The target is a response regulator from Fretibacterium: MPRNVFIIDDADFMIDMIRMILEDADYRVVGASTDSVIALSQLRELAVAPKPTAVDIVIVDLHMPKLDGFETVRRLREIFPTAKVLLVTANSSLPVALKARELKIDGFVVKPFEPEVLVEQIARLA

The starting design is an 87-residue minibinder: QLKDISPEPIEPLAEVIEYVLTINPLSGPFPGSPSSRFADRLLDRLRYLWKKFKSGDASDSERRELIEMARFLSLLFRYAIRKRQKQ

Predicted starting complex, target first:
């Protein structure tokens, strides 16, 4: 069962909250960043280290200041092609949903979310 | 699913914010988390944003962060209670 998660969200408190929920559910948070460009650099470092760290799931917020979440998804898949992507977003409009389907996003969670919903969605990706 | 995300006013959340800052319900054991370090950081950030909001100095992004934080703290406390009841 996949257990290694990387979190990308521009709010520190969101990262902290997601980490607490996931660790309570026996997932390991192997990295997190509030900056999608920095997150991609960190993901590359995890992939190429002498002792590579697997990243099974990446949680991505769509609303990012420097690089939008869909572009972040495209780039992270070049680094970890088998990682599952869970979008977490306040925006559930039809254009967003269609774009998520076009990019074959593996799961979708709307903010604000019940912690159980996050755990259920991430478990389905296994 | 939500079609639009409208900002919720902070005023209905004020009771939750004041409860968290006064009682500090994250100070006890919180499942799956190092209790003190994350709780302290969350409380410090919440206190900072709440003070700025009350003084009228919060930016639009700080106001949005405060709303999101208060909403999630509510959900997280109910989650922690439900987890204890299942044990």
């Amino acid at each position: 069962m996949p257990r290694n998660v990387f979190i990308i969200d521009d709010a520190d408190f969101m990262i902290d909250m997601i980490r607490m929920i996931l660790e309570d559910a026996d997932y390991r948070v192997v990295g997190a960043s509030t900056d999608s460009v920095i997150a991609l650099s960190q993901l590359r470092e995890l992939a190429v280290a002498p002792k590579p760290t697997a990243v099974d799931i990446v949680i991505v917020d769509l609303h990012m200041p420097k690089l939008d979440g869909f572009e972040t998804v495209r780039r992270l898949r070049e680094i970890f092609p088998t990682a599952k992507v869970l979008l977490v977003t306040a925006n559930s409009s039809l254009p967003v949903a269609l774009k998520a389907r076009e990019l074959k996003i593996d799961g979708f969670v709307v903010k604000p979310f019940e912690p159980e919903v996050l755990v259920e969605q991430i478990a389905r990706l296994a | 699913q939500l079609k639009d995300i409208s900002p919720e006013p902070i005023e209905p959340l004020a009771e939750v914010i004041e409860y968290v800052l006064t009682i500090n319900p994250l100070s006890g054991p919180f499942p799956g988390s190092p209790s003190s370090r994350f709780a302290d950081r969350l409380l410090d950030r919440l206190r900072y944003l709440w003070k700025k909001f009350k003084s009228g100095d919060a930016s639009d992004s700080e106001r949005r962060e405060l709303i999101e934080m208060a909403r999630f703290l509510s959900l997280l406390f109910r989650y922690a209670i439900r987890k204890r009841q299942k044990q």

The site is a hydrophobic patch formed by the target's helical Phe13, Met14, Met17, Met20 and Ile21, along with Pro112 and Phe113 in a loop. Charged target residues border it, including Asp16, Asp24, Lys111, Glu114 and Glu116. The binder covers the patch mainly with helix 3, helped by helix 2 and a loop. All structures and changes in binding described here are predictions, not measurements.

## Trial 1: E65F and L75A

What happens when the binder's helix 3 takes E65F and L75A? The variant underperforms the starting design in silico. Glu65 originally rests against target Phe13, and Leu75 against target Pro112 and Phe113. Alanine may leave that loop poorly covered, but the variant cannot be placed reliably on the target.

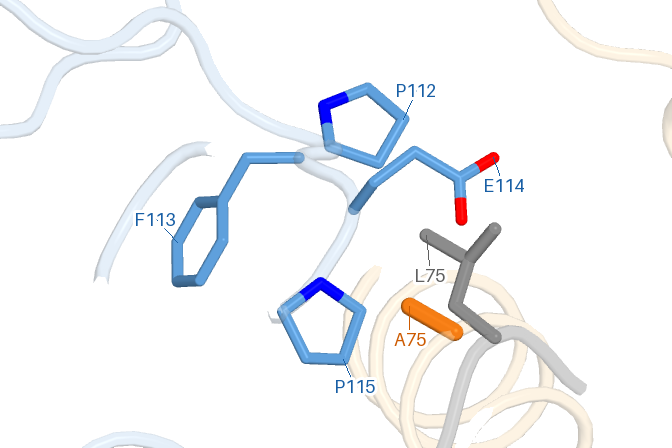
L75A, laid onto the earlier design's pose near target Pro112 and Phe113, with the old side chain gray, the new one orange and target residues blue. Throughout, dashed lines are the polar contacts of just the one model drawn; the description keeps to bonds found in a majority of the models.

## Trial 2: M69L and L75I

How do the conservative substitutions M69L and L75I fare? They underperform in silico. Both keep helix 3 hydrophobic where it meets target Phe13, Pro112 and Phe113. Side-chain shape may therefore matter, though the new contacts are uncertain.

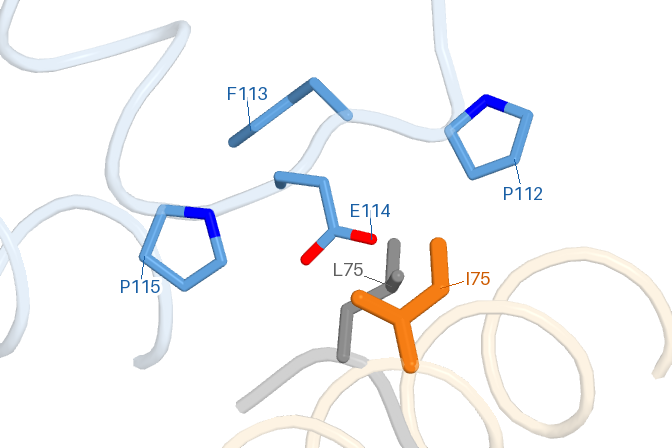
L75I beside target Pro112 and Phe113.

## Trial 3: L42Q and L75F

What about L42Q in helix 2 with L75F? In silico, the pair underperforms the starting design. Binder Leu42 lies against target Phe13 and Met17, greasy partners for a polar glutamine, while phenylalanine could crowd the target loop. Without a dependable model, either explanation is a guess.

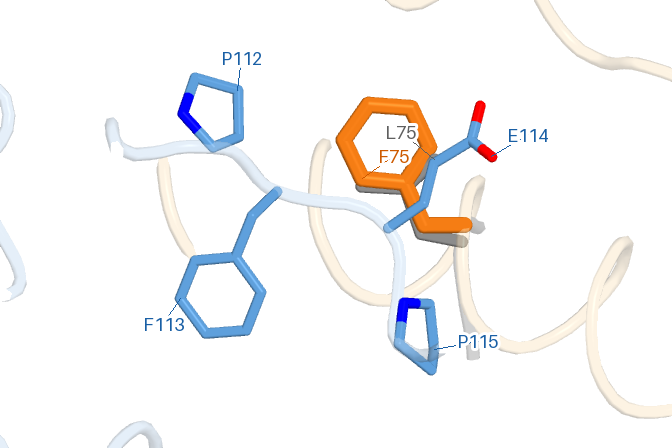
L75F next to target Pro112 and Phe113.

## Trial 4: I5K and R41Q

What follows from moving a positive charge with I5K and R41Q? The result underperforms by a wide margin in silico. Glutamine cannot keep the salt bridge from helix 2's Arg41 to target Asp16, while the binder's loop residue Ile5 has no stable contact to lose. The variant's placement is unclear, and neither substitution can be blamed alone.

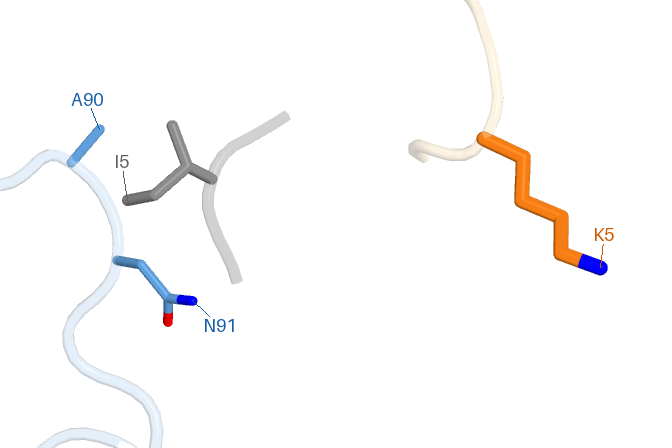
I5K, overlaid on the earlier design's pose, with target Ala90 and Asn91.

## Trial 5: E65P and K83Q

How does helix 3 respond to E65P and K83Q? This version underperforms in silico. Proline may distort the helix beside target Phe13, and glutamine removes the charge that pairs Lys83 with target Asp24. No trustworthy complex emerges to test either idea.

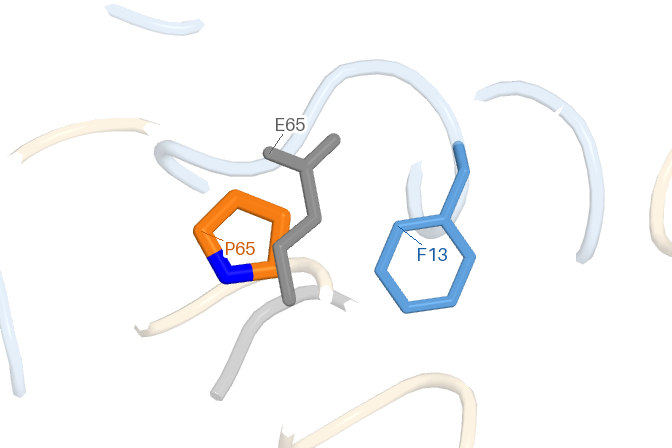
E65P near target Phe13.

## Trial 6: L75R and R82M

What if arginine moves along helix 3 through L75R and R82M? The starting design outperforms this variant in silico. The new contacts are unknown, but plausible costs are a charge against target Pro112 and Phe113 and the loss of Arg82's salt bridges to target Glu114 and Glu116.

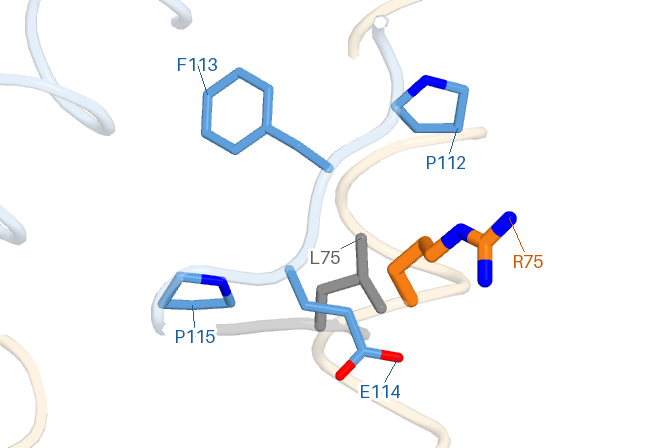
L75R with target Pro112 through Pro115.

## Trial 7: I5Y and F72I

Where do I5Y and F72I lead? They underperform in silico, so the start remains the working design. Phe72 on helix 3 nestles among target Met14, Lys111, Pro112 and Phe113. The shorter, branched isoleucine may fit there less well, although the modelled complex is too uncertain to tell.

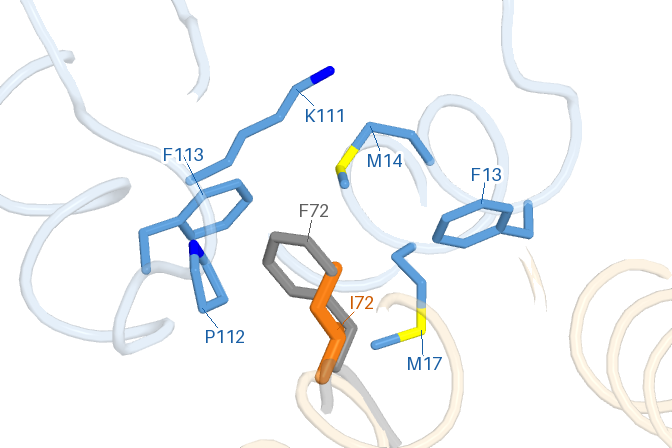
F72I among target Met14, Lys111, Pro112 and Phe113.

## Trial 8: P34E and Y79W

What do P34E in helix 2 and Y79W in helix 3 do together? They outperform the working design in silico, and both are carried forward. Tyr79 hydrogen-bonds to target Asp24 and touches target Pro115 and Glu116. Tryptophan gives up that bond but reaches target Met20 and Ile21 while staying against Pro115, so its larger ring may cover more of the hydrophobic patch.

Binder position 34 goes from grazing target Glu23 to having no lasting contact, and binder Glu68 gains a salt bridge to target Lys111. The credit belongs to the pair.

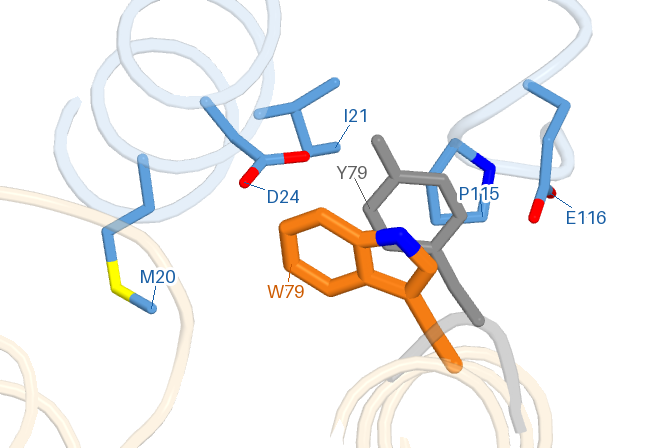
Y79W with target Met20, Ile21, Asp24 and Pro115.

## Trial 9: F38M and F72I

What comes of replacing two aromatic rings through F38M and F72I? The variant underperforms the new working design in silico. On helix 2, Met38 touches target Arg19 in place of Met17, while Ile72 loses the ring's contacts with target Phe13 and Lys111. The binder shifts, and its Arg78 loses a salt bridge to target Glu114. New packing further along helix 3 apparently does not compensate.

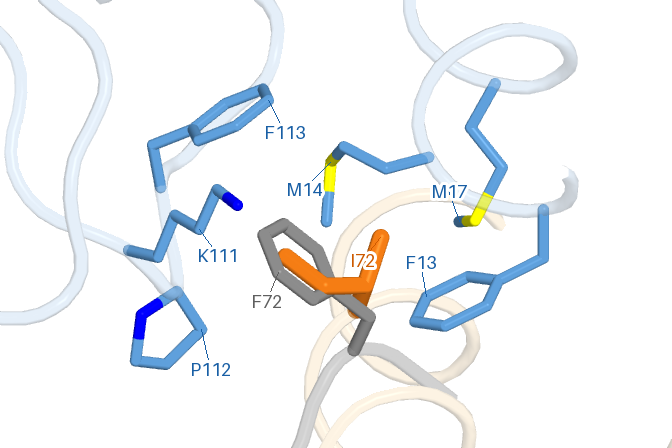
F72I amid target Phe13, Met14, Met17 and Lys111.

## Trial 10: E68R and M69A

How do the neighboring substitutions E68R and M69A play out? They underperform heavily in silico. Both original helix 3 residues touch target Phe13, and Glu68 also pairs with target Lys111. Arginine probably turns that attraction into repulsion while alanine thins the packing, though no reliable structure confirms it.

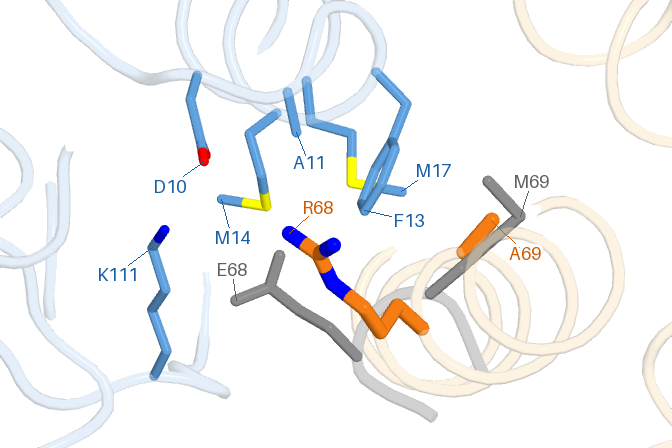
E68R and M69A near target Phe13, Met14 and Lys111.

## Trial 11: P29F and F72Q

What is the effect of P29F with F72Q? The combination outperforms in silico and becomes the working design. Gln72 lets go of target Phe13 and Lys111, stays against Met14, Met17, Pro112 and Phe113, and adds a hydrogen bond to the backbone of target Phe113. A backbone partner may be what lets a polar side chain suit this greasy spot.

The binder shifts, bringing its Leu76 onto target Ile21 and parting its Arg78 from target Glu114. Its loop position 29 has no consistent contact before or after, but could contribute indirectly.

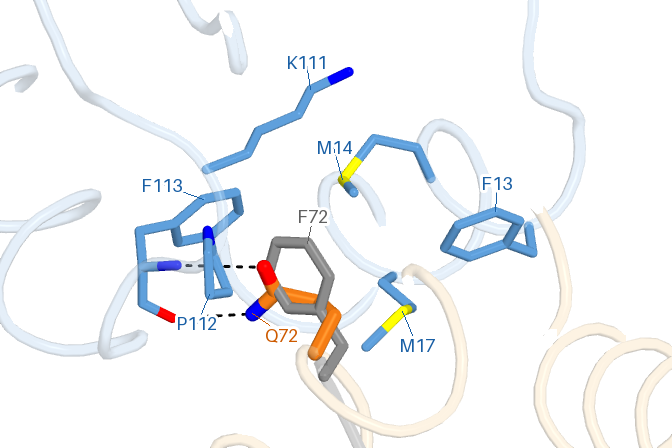
F72Q with target Met14, Met17, Pro112 and Phe113.

## Trial 12: F38L and R41L

What if helix 2 takes two leucines, F38L and R41L? The design performs about the same in silico, and neither is kept. Leu38 touches target Asp16, Arg19 and Met20, just as phenylalanine does. Leu41 only brushes target Asp16, suggesting that the arginine's salt bridge is dispensable here.

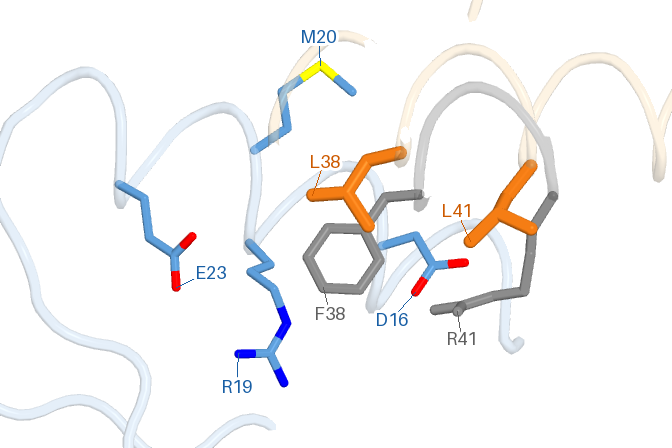
F38L and R41L facing target Asp16, Arg19 and Met20.

## Trial 13: L26F and W79Y

How does L26F fare alongside the reversal W79Y? It is roughly a tie in silico, so the working design stands. Binder loop position 26 holds no regular contact either way. Tyr79 retains target Pro115 and Glu116 but loses Ile21 and Asp24, so the tie cautions against treating tryptophan as essential.

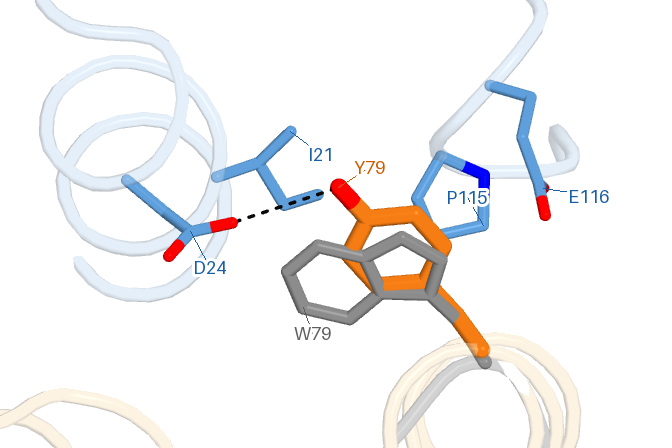
W79Y beside target Ile21, Asp24, Pro115 and Glu116.

## Trial 14: F30H and Q72H

What do two histidines, F30H and Q72H, bring? They come out about level in silico and are not adopted. Binder loop position 30 trades packing against target Met20 for a hydrogen bond to target Asp24, while binder Phe29 takes over the Met20 contact. His72 lacks the backbone hydrogen bond but reaches target Lys111. These exchanges may cancel out.

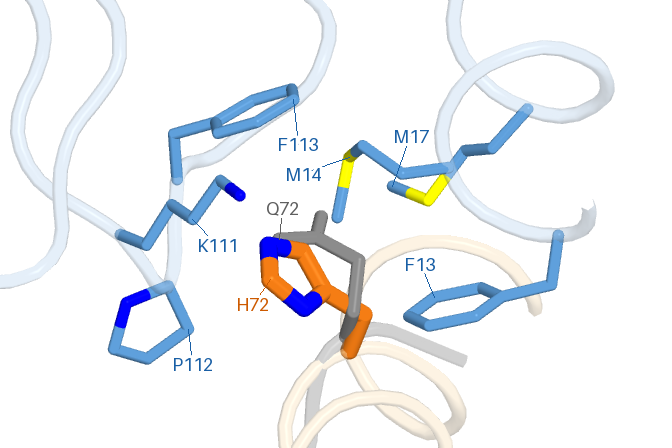
Q72H among target Met14, Met17, Lys111 and Phe113.

## Trial 15: V16E and L76F

Where does V16E in helix 1 with L76F in helix 3 land? It outperforms the working design in silico, and both substitutions stay. Phe76 keeps leucine's contacts with target Met17 and Ile21 and adds Met20, while binder Gln72 gains target Phe13. Flexible methionines pack well around aromatic rings, which may explain the gain. Binder position 16 has no persistent contact before or after, but its effect is not separated out.

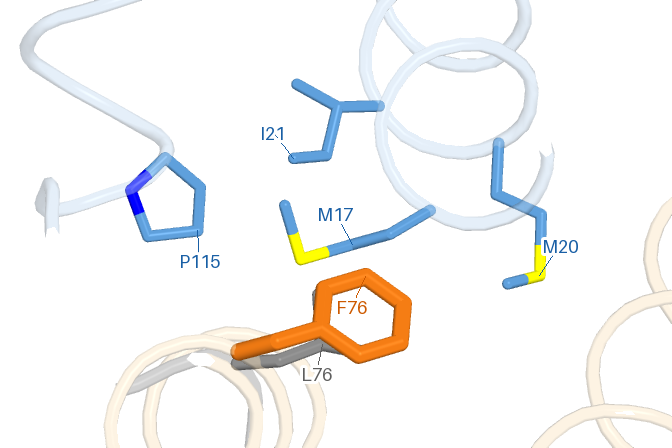
L76F against target Met17, Met20 and Ile21.

## Trial 16: F30L and F38V

What happens with the smaller side chains of F30L and F38V? In silico the variant outperforms the working design, and it takes over. Leu30 loses the binder loop's contact with target Met20, and Val38 keeps target Asp16 and Met20 but drops Arg19. Binder Arg41 also loses its salt bridge, and binder Leu42 some packing. These losses do not explain the improvement.

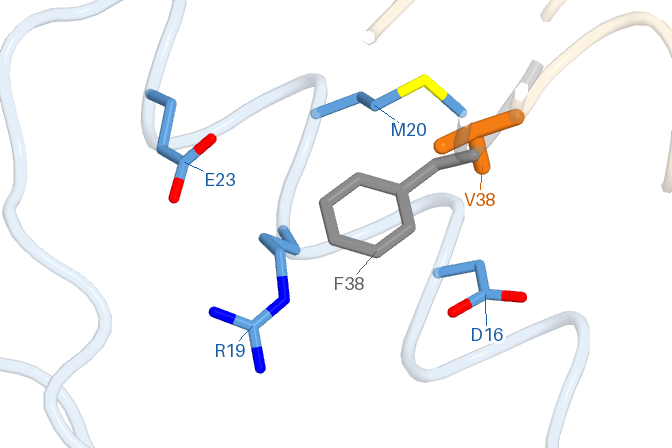
F38V near target Asp16, Arg19 and Met20.

## What this target wants

The best design carries V16E, P29F, F30L, P34E, F38V, F72Q, L76F and Y79W. It far outperforms the start in silico, and its interface is predicted with confidence.

Its sequence is: QLKDISPEPIEPLAEEIEYVLTINPLSGFLPGSESSRVADRLLDRLRYLWKKFKSGDASDSERRELIEMARQLSLFFRWAIRKRQKQ

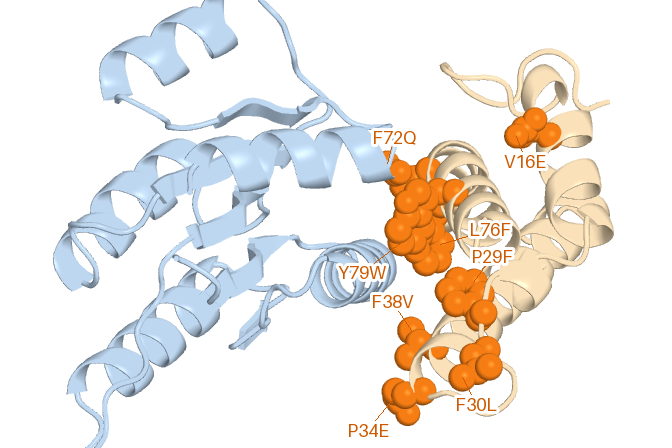
The final complex, with the target pale blue, the binder pale orange and side chains that differ from the start as orange spheres.

The predictions favor an interface carried by the binder's helix 3, though paired substitutions make each preference an inference. At binder position 72, they favor a glutamine that both packs and hydrogen-bonds to the backbone of target Phe113, with histidine apparently tolerated. They also favor aromatic rings at binder position 76, over target Met17, Met20 and Ile21, and at 79, beside target Pro115. On helix 2, a small hydrophobic residue at 38 seems sufficient.

Around that core, the favored binder keeps Leu42 and Met69 on target Phe13, and Leu75 on target Pro112 and Phe113. It matches the bordering charges too, pairing Glu68 with target Lys111, Arg82 with target Glu114 and Glu116, and Lys83 with target Asp24. The predictions disfavor variants that reverse or remove those binder charges, replace Leu42, Met69 or Leu75, or put isoleucine at 72 or proline at 65.